Mutating a nanobody against a plant MD-2-related protein

The target is an MD-2-related lipid-recognition domain-containing protein from Mesangiospermae, or possibly one domain of it: MSRIAILPLLLVFSTIARATDVQYCEENAEYEVKVKEVNISPNPIARGEPATFTISATTGRGITGGKLVIEVTYFGWHIHSETHDLCSETTCPVETGDFLVAHSQVLPGYTPPGSYSLQMKMLDSQKKELTCIKFSIDIGSVPSVADM

The starting nanobody, numbered sequentially like the target, is: QVQLVESGGGSVQAGGSLRLSCAASGNTLSNYNLGWFRQAPGKEREGVAALRTSDGSTYYADSVKGRFTVSLDNAKNTVYLQMNSLKPEDTALYYCAAQDRDDWFFGPFPEGYAYWGQGTQVTVSA

Modelled complex:
């Protein structure tokens, strides 16, 4: 009985994203890609399971290629860096208007709790910075499914 | 796949210096992130220094910052820990470890490291 009640309540919390705290890397920069929000699923992130970051954005011009660059910092030191083909993370060509960029990652079971700072850049095929955003995620102390 | 062998440990008086070496075989160290760990009797193993080989970024524990330096010699396939201004509190068994370079978390946590040496003893007398 208590098992059922606890599980539904925990699953409901997994859909709440921290997208409202997203900032541009440069406050006064004029980015060609405007980011509306970043959604994180699941929230909270479960260690050992895929976590998906979905960037909702709009562009004033077509985008035929480029890179997605992700940097992660934990207490002031760089813990993770990735570079991906932008067209692997969205459908290219991207036409003028709204589009989504999605990236999935699995955090290891040993990932420490606390606040992680993320920076995500989108570059075009000529390495011009289309956008740069930063935001934080929190990784809690909740035991993983693998705990016994 | 990579085998790690530490050397350079020994006894030294406080204020002295030692350089630990970790020679690798079976794979090239530049394919890994590298860490130095230590374990004193009755304590848990702790990360001392780490090197992200893709960009040269480093981590140092607060207790060793400014005294210890990690470096990689690609030609010799050897990672070093230069230890200066040694203190009795630095007495421990020191381990070299390697982490797959694509691991999400580069850091000083032993759980992230798949390959370990056997360790080399450092003893610092007052």
């Amino acid at each position: 009985m208590s098992r059922i009640a606890i599980l539904p309540l925990l699953l409901v919390f997994s859909t709440i994203a921290r997208a409202t705290d997203v900032q541009y890397c440069e406050e006064n920069a004029e980015y060609e890609v405007k980011v509306k929000e970043v959604n994180i699923s699941p929230n909270p992130i479960a260690r050992g399971e895929p976590a998906t970051f979905t960037i909702s954005a709009t562009t004033g011009r077509g985008i035929t290629g480029g890179k997605l660059v992700i940097e992660v910092t934990y207490f002031g030191w760089h813990i993770h860096s990735e570079t991906h083909d932008l067209c692997s993370e969205t459908t290219c060509p991207v036409e003028t208007g709204d589009f989504l960029v999605a990236h999935s990652q699995v955090l290891p079971g040993y990932t420490p709790p606390g606040s992680y700072s993320l920076q995500m850049k989108m570059l075009d095929s000529q390495k011009k910075e289309l956008t740069c955003i930063k935001f934080s995620i929190d990784i809690g102390s909740v035991p993983s499914v693998a705990d016994m | 796949q990579v085998q790690l062998v530490e050397s350079g440990g020994g006894s030294v008086q406080a204020g002295g210096s030692l350089r630990l070496s970790c020679a690798a075989s079976g794979n090239t160290l530049s394919n890994y992130n590298l860490g130095w760990f230590r374990q004193a009797p009755g304590k848990e193993r702790e990360g001392v220094a780490a090197l992200r080989t893709s960009d040269g970024s480093t981590y140092y524990a607060d207790s060793v910052k400014g005294r210890f330096t990690v470096s990689l010699d690609n030609a010799k396939n050897t990672v070093y820990l230069q230890m200066n201004s040694l203190k009795p509190e630095d007495t421990a068994l020191y381990y070299c470890a390697a982490q797959d370079r694509d691991d999400w978390f580069f850091g000083p946590f032993p759980e992230g490291y798949a390959y370990w040496g056997q360790g080399t003893q450092v003893t610092v007398s007052a």

Every structure and every effect on binding described here comes from computation rather than experiment.

The first design carries Y59F in CDR2 and Q99K in CDR3, and its predicted engagement with the target intensifies. Binder Y59 lies against target W77; phenylalanine, lacking the hydroxyl, keeps that contact and also meets target H78. Position 99 only grazes target Y110, as glutamine or lysine. Elsewhere, binder W104 gains a hydrogen bond to target H80, binder D103 and F109 gain packing, and binder R52 and F106 lose some. Neither mutation can be credited alone, and both enter the parent sequence.

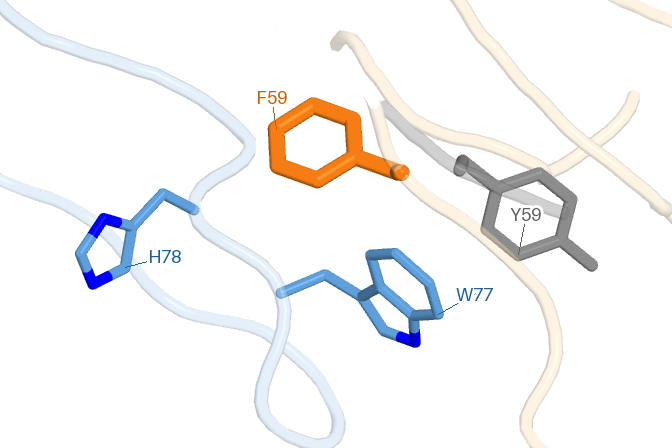
Y59F beside target W77 and H78, with the old side chain gray, the new one orange and target residues blue. Each close-up shows one of several predicted models, with close polar atoms joined by dashes; the text follows the consensus of the predictions, so the two can differ.

With W104Y and F105Y in CDR3, engagement is predicted to wane sharply, and no reliable pose emerges. In the parent, binder W104 spans target V72, I79, H80, L107 and P108, while binder F105 nestles among target Y74, I79, Y110, P112 and Y116. Tyrosine may be too small to replace the tryptophan, or its hydroxyl may suit the phenylalanine's hydrophobic pocket poorly. The parent sequence stands.

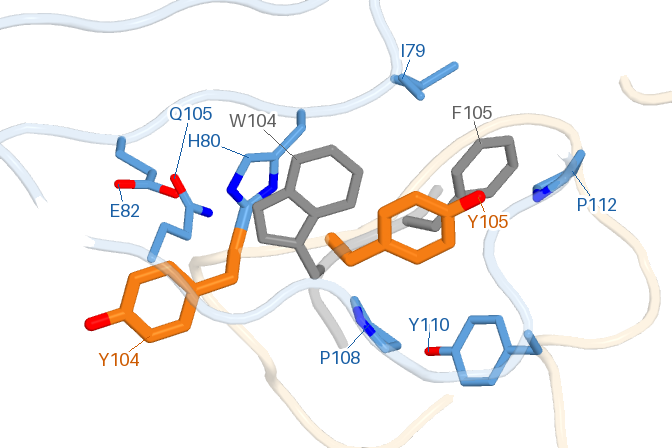
W104Y and F105Y with target residues including I79, H80, P108 and Y110.

Swapping in G107P, also in CDR3, is expected to make the nanobody a stronger binder. The glycine has no steady contact, whereas the proline ring rests on target W77 and probably stiffens the loop. The pose shifts as well. Binder F106 now fills the pocket formerly held by F105, which instead forms a backbone-to-backbone hydrogen bond with target I79. Binder D102 takes over from D103 in packing against and hydrogen bonding to target Y110, and binder F59 leaves target H78. G107P joins the parent sequence.

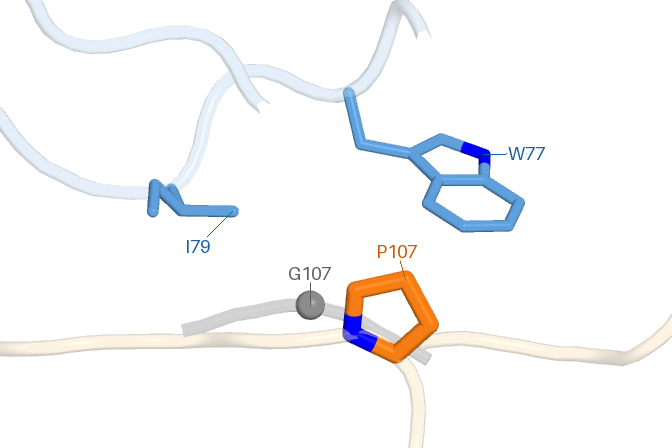
G107P beside target W77 and I79.

Calculations indicate that D103F with F106Y strongly disfavors complex formation, leaving no dependable pose. Binder D103 only brushes target I79 and H80, but F106 is surrounded by target Y74, I79, Y110, P112 and Y116. A hydroxyl may be hard to accommodate there, although the bulky ring at 103 could also be responsible. Both mutations are dropped.

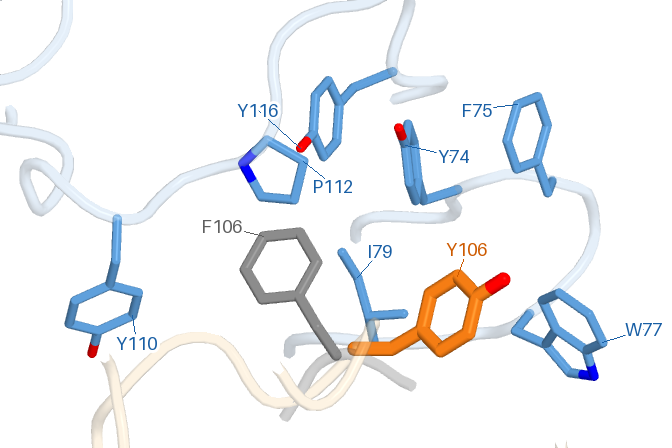
F106Y among target residues including Y74, I79, Y110, P112 and Y116.

For F106I with F109W, the prediction is a large loss of binding, and the model cannot place the nanobody with confidence. Branched isoleucine is hydrophobic but lacks the flat face that binder F106 offers the target's tyrosines. Tryptophan enlarges binder F109, a CDR3 residue lying on target Y110 and P112. Either change of shape could spoil the fit, and neither is kept.

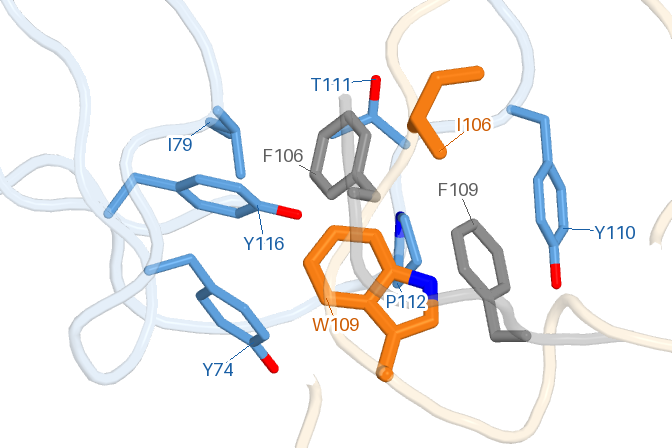
F106I and F109W with target residues including Y74, I79, Y110 and P112.

With F106I and P107V applied, predicted binding is greatly reduced, again without a settled pose. This design removes both the aromatic ring in the target's pocket and the proline against target W77. Valine also lacks proline's restraint on the backbone, so packing and loop shape may suffer together. The parent sequence is unchanged.

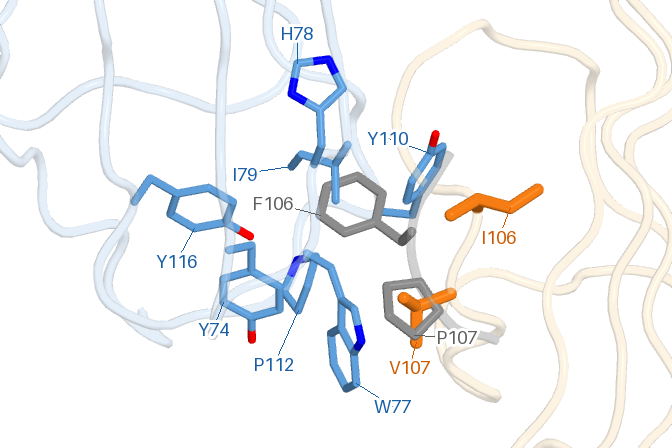
F106I and P107V laid onto the parent's pose, near target Y74, W77, I79 and Y110.

In the D103S and F105L design, modelled engagement fades markedly. Serine skims target I79 and H80 just as aspartate does, and leucine retains the backbone hydrogen bond to target I79, so these contacts do not explain the loss. Their neighbors change, however: binder F106 trades target Y74 for T111, and binder P107 trades target W77 for Y74. The smaller side chains may seat the loop differently. The design is set aside.

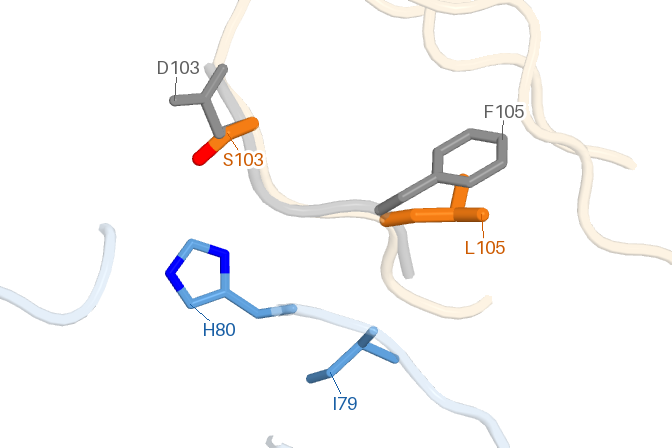
D103S and F105L beside target I79 and H80.

Engagement by the F106Q and F109Y design is computed to drop steeply, and no credible pose is found. Glutamine puts a polar amide in place of the ring that fills the target's pocket, while tyrosine adds a hydroxyl to the ring on target Y110 and P112. Burying polar groups without partners is costly, which may be the difficulty here. Neither mutation is retained.

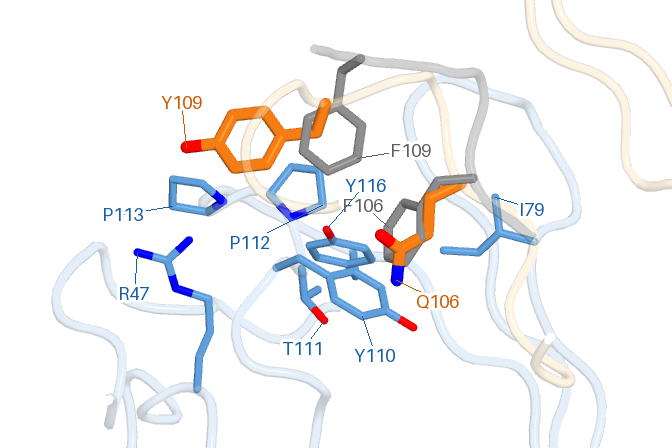
F106Q and F109Y with target residues including I79, Y110, P112 and Y116.

Introducing D102F and F106P is expected to leave a far weaker binder, whose pose is uncertain. Phenylalanine cannot make the side-chain hydrogen bonds that aspartate offers near target Y110. Proline at binder position 106 is probably too short to fill the pocket, and it constrains the backbone beside P107. The two effects cannot be separated, and the parent sequence stays.

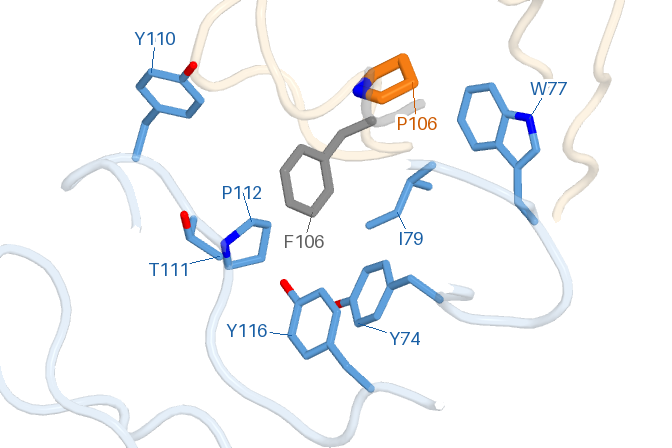
F106P among target residues including Y74, I79, Y110, P112 and Y116.

Calculations indicate that E111G with G112A, further along CDR3, favors complex formation. Binder E111 has no steady contact in the parent, and the glycine replacing it lightly touches target Y110. At binder position 112, alanine turns a glancing contact into packing against that same tyrosine. The added methyl group plausibly helps, as may removing the glutamate's bulk and charge. Both mutations pass into the parent sequence.

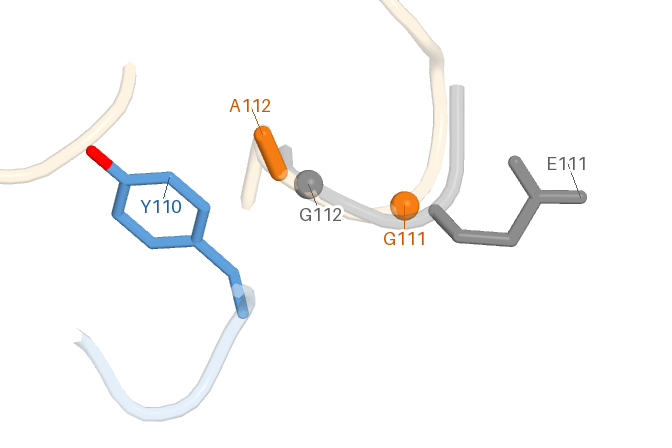
E111G and G112A beside target Y110.

The prediction for P107G, which restores the starting residue, is a large loss. Glycine gives up the packing on target W77, and neighboring binder F106 loses target Y74. This single mutation supports the inference that proline both supplies a contact and holds F106 in position. Proline is retained.

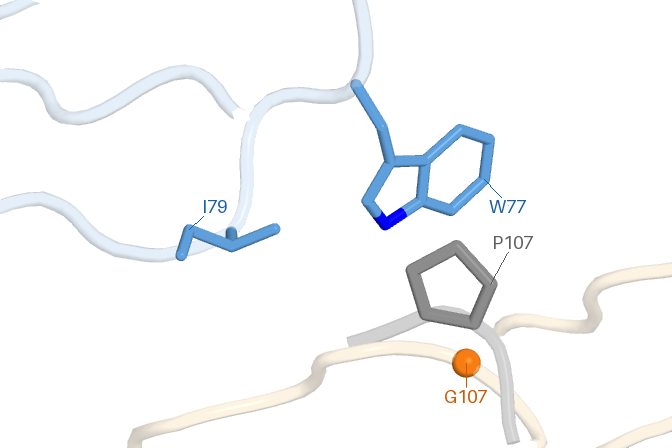
P107G beside target W77 and I79.

With F109W alone, binding is predicted to be much reduced. Phenylalanine packs against both target Y110 and P112, but tryptophan keeps only P112. The larger ring apparently cannot lie against both, so more hydrophobic surface does not bring a better fit. This mutation may also have contributed to the earlier loss alongside F106I. The parent sequence keeps F109.

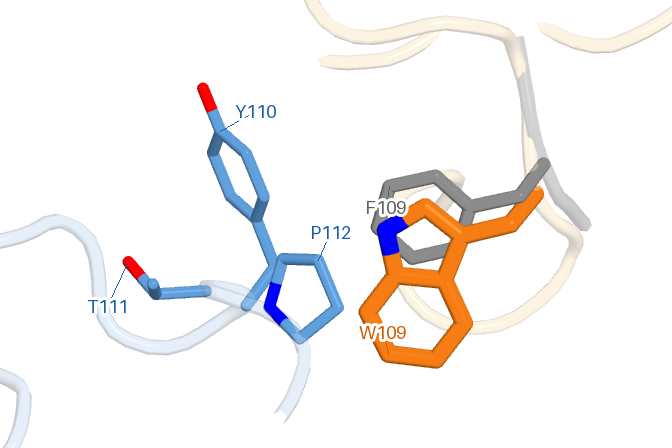
F109W beside target Y110, T111 and P112.

The design combining R101P and P107G in CDR3 shows far weaker predicted engagement. Binder position 101 has no steady contact as arginine or proline, and glycine at 107 again releases target W77. Binder F106 exchanges target Y74 for T111, and a new backbone hydrogen bond between binder D103 and target H80 does not compensate. Since P107G is damaging alone, little can be concluded about R101P. Both are discarded.

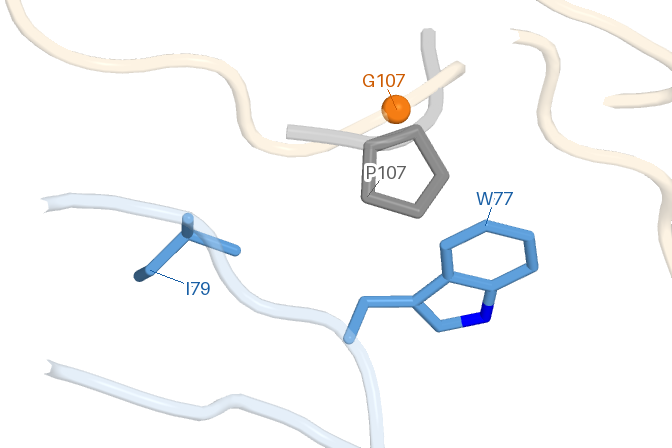
P107G beside target W77 and I79.

Engagement by the K99I design is predicted to fall sharply. In the current parent, binder K99 both packs against target Y110 and hydrogen bonds to it. Isoleucine preserves the packing but has no polar tip for the bond, and binder F106 once more slips from target Y74 toward T111. A long side chain ending in a hydrogen bond donor seems to suit this site, so lysine stays.

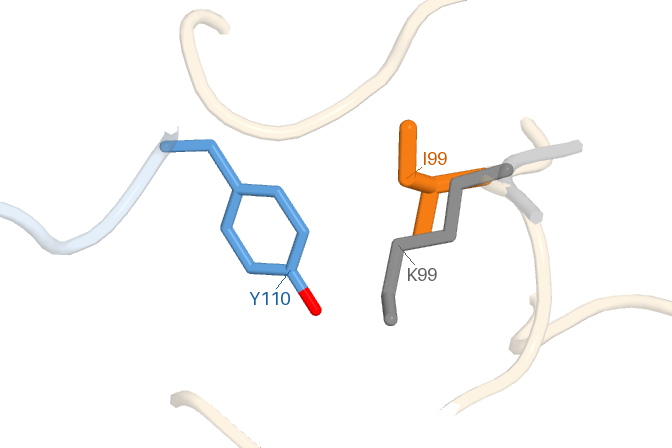
K99I beside target Y110.

Swapping in F59L is expected to give a weaker binder, though the loss is less severe than for K99I. Leucine still packs against target W77, so the contacts alone do not account for it. A flat aromatic ring probably matches the tryptophan's surface better than a branched chain does. Phenylalanine remains.

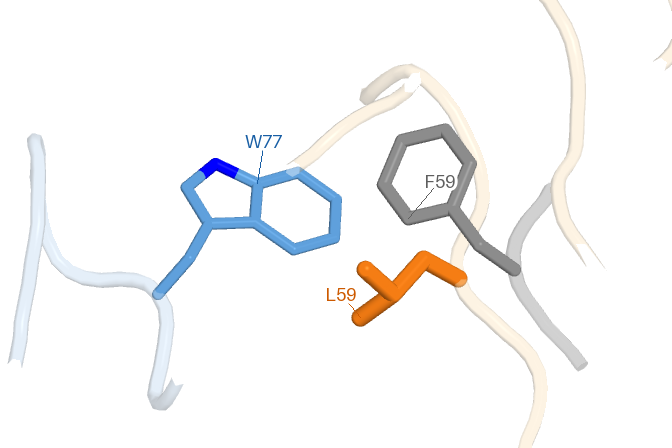
F59L beside target W77.

The best design overall carries Y59F, Q99K, G107P, E111G and G112A. It has a confidently modelled interface and is predicted to bind far better than the starting nanobody.

Its sequence is: QVQLVESGGGSVQAGGSLRLSCAASGNTLSNYNLGWFRQAPGKEREGVAALRTSDGSTFYADSVKGRFTVSLDNAKNTVYLQMNSLKPEDTALYYCAAKDRDDWFFPPFPGAYAYWGQGTQVTVSA

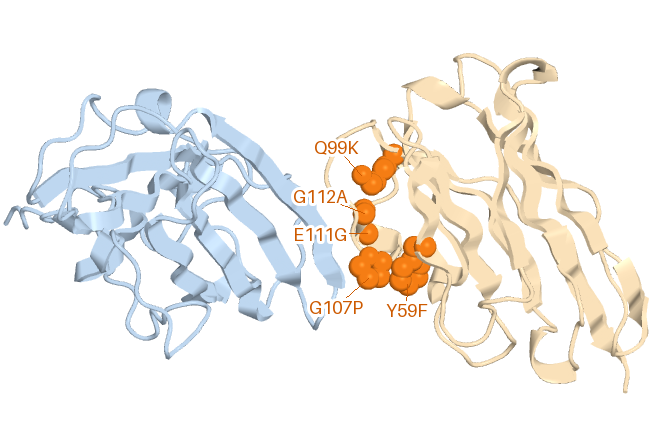
The final complex, with the target pale blue, the binder pale orange and side chains that differ from the start as orange spheres.

For this target, the predictions favor a CDR3 that lays hydrophobic rings across a patch of strands and loops. Phenylalanine at binder position 106 fills the pocket formed by target Y74, I79, Y110, P112 and Y116. Binder W104 covers target I79, H80, Q105, L107 and P108, and the backbone of binder F105 pairs with target I79. Every design that replaces one of these three fares much worse, although none changes it alone.

Around this core, target W77 is best served by proline at binder position 107 and an aromatic ring at 59. Target Y110 is met by hydrogen bonds from binder K99 and D102 and by packing from F109 and a small alanine at 112, next to glycine at 111. The predictions argue against glycine at 107, tryptophan at 109, isoleucine at 99 and leucine at 59, and, less directly, against polar or nonaromatic residues at 106 and changes that draw F106 away from target Y74.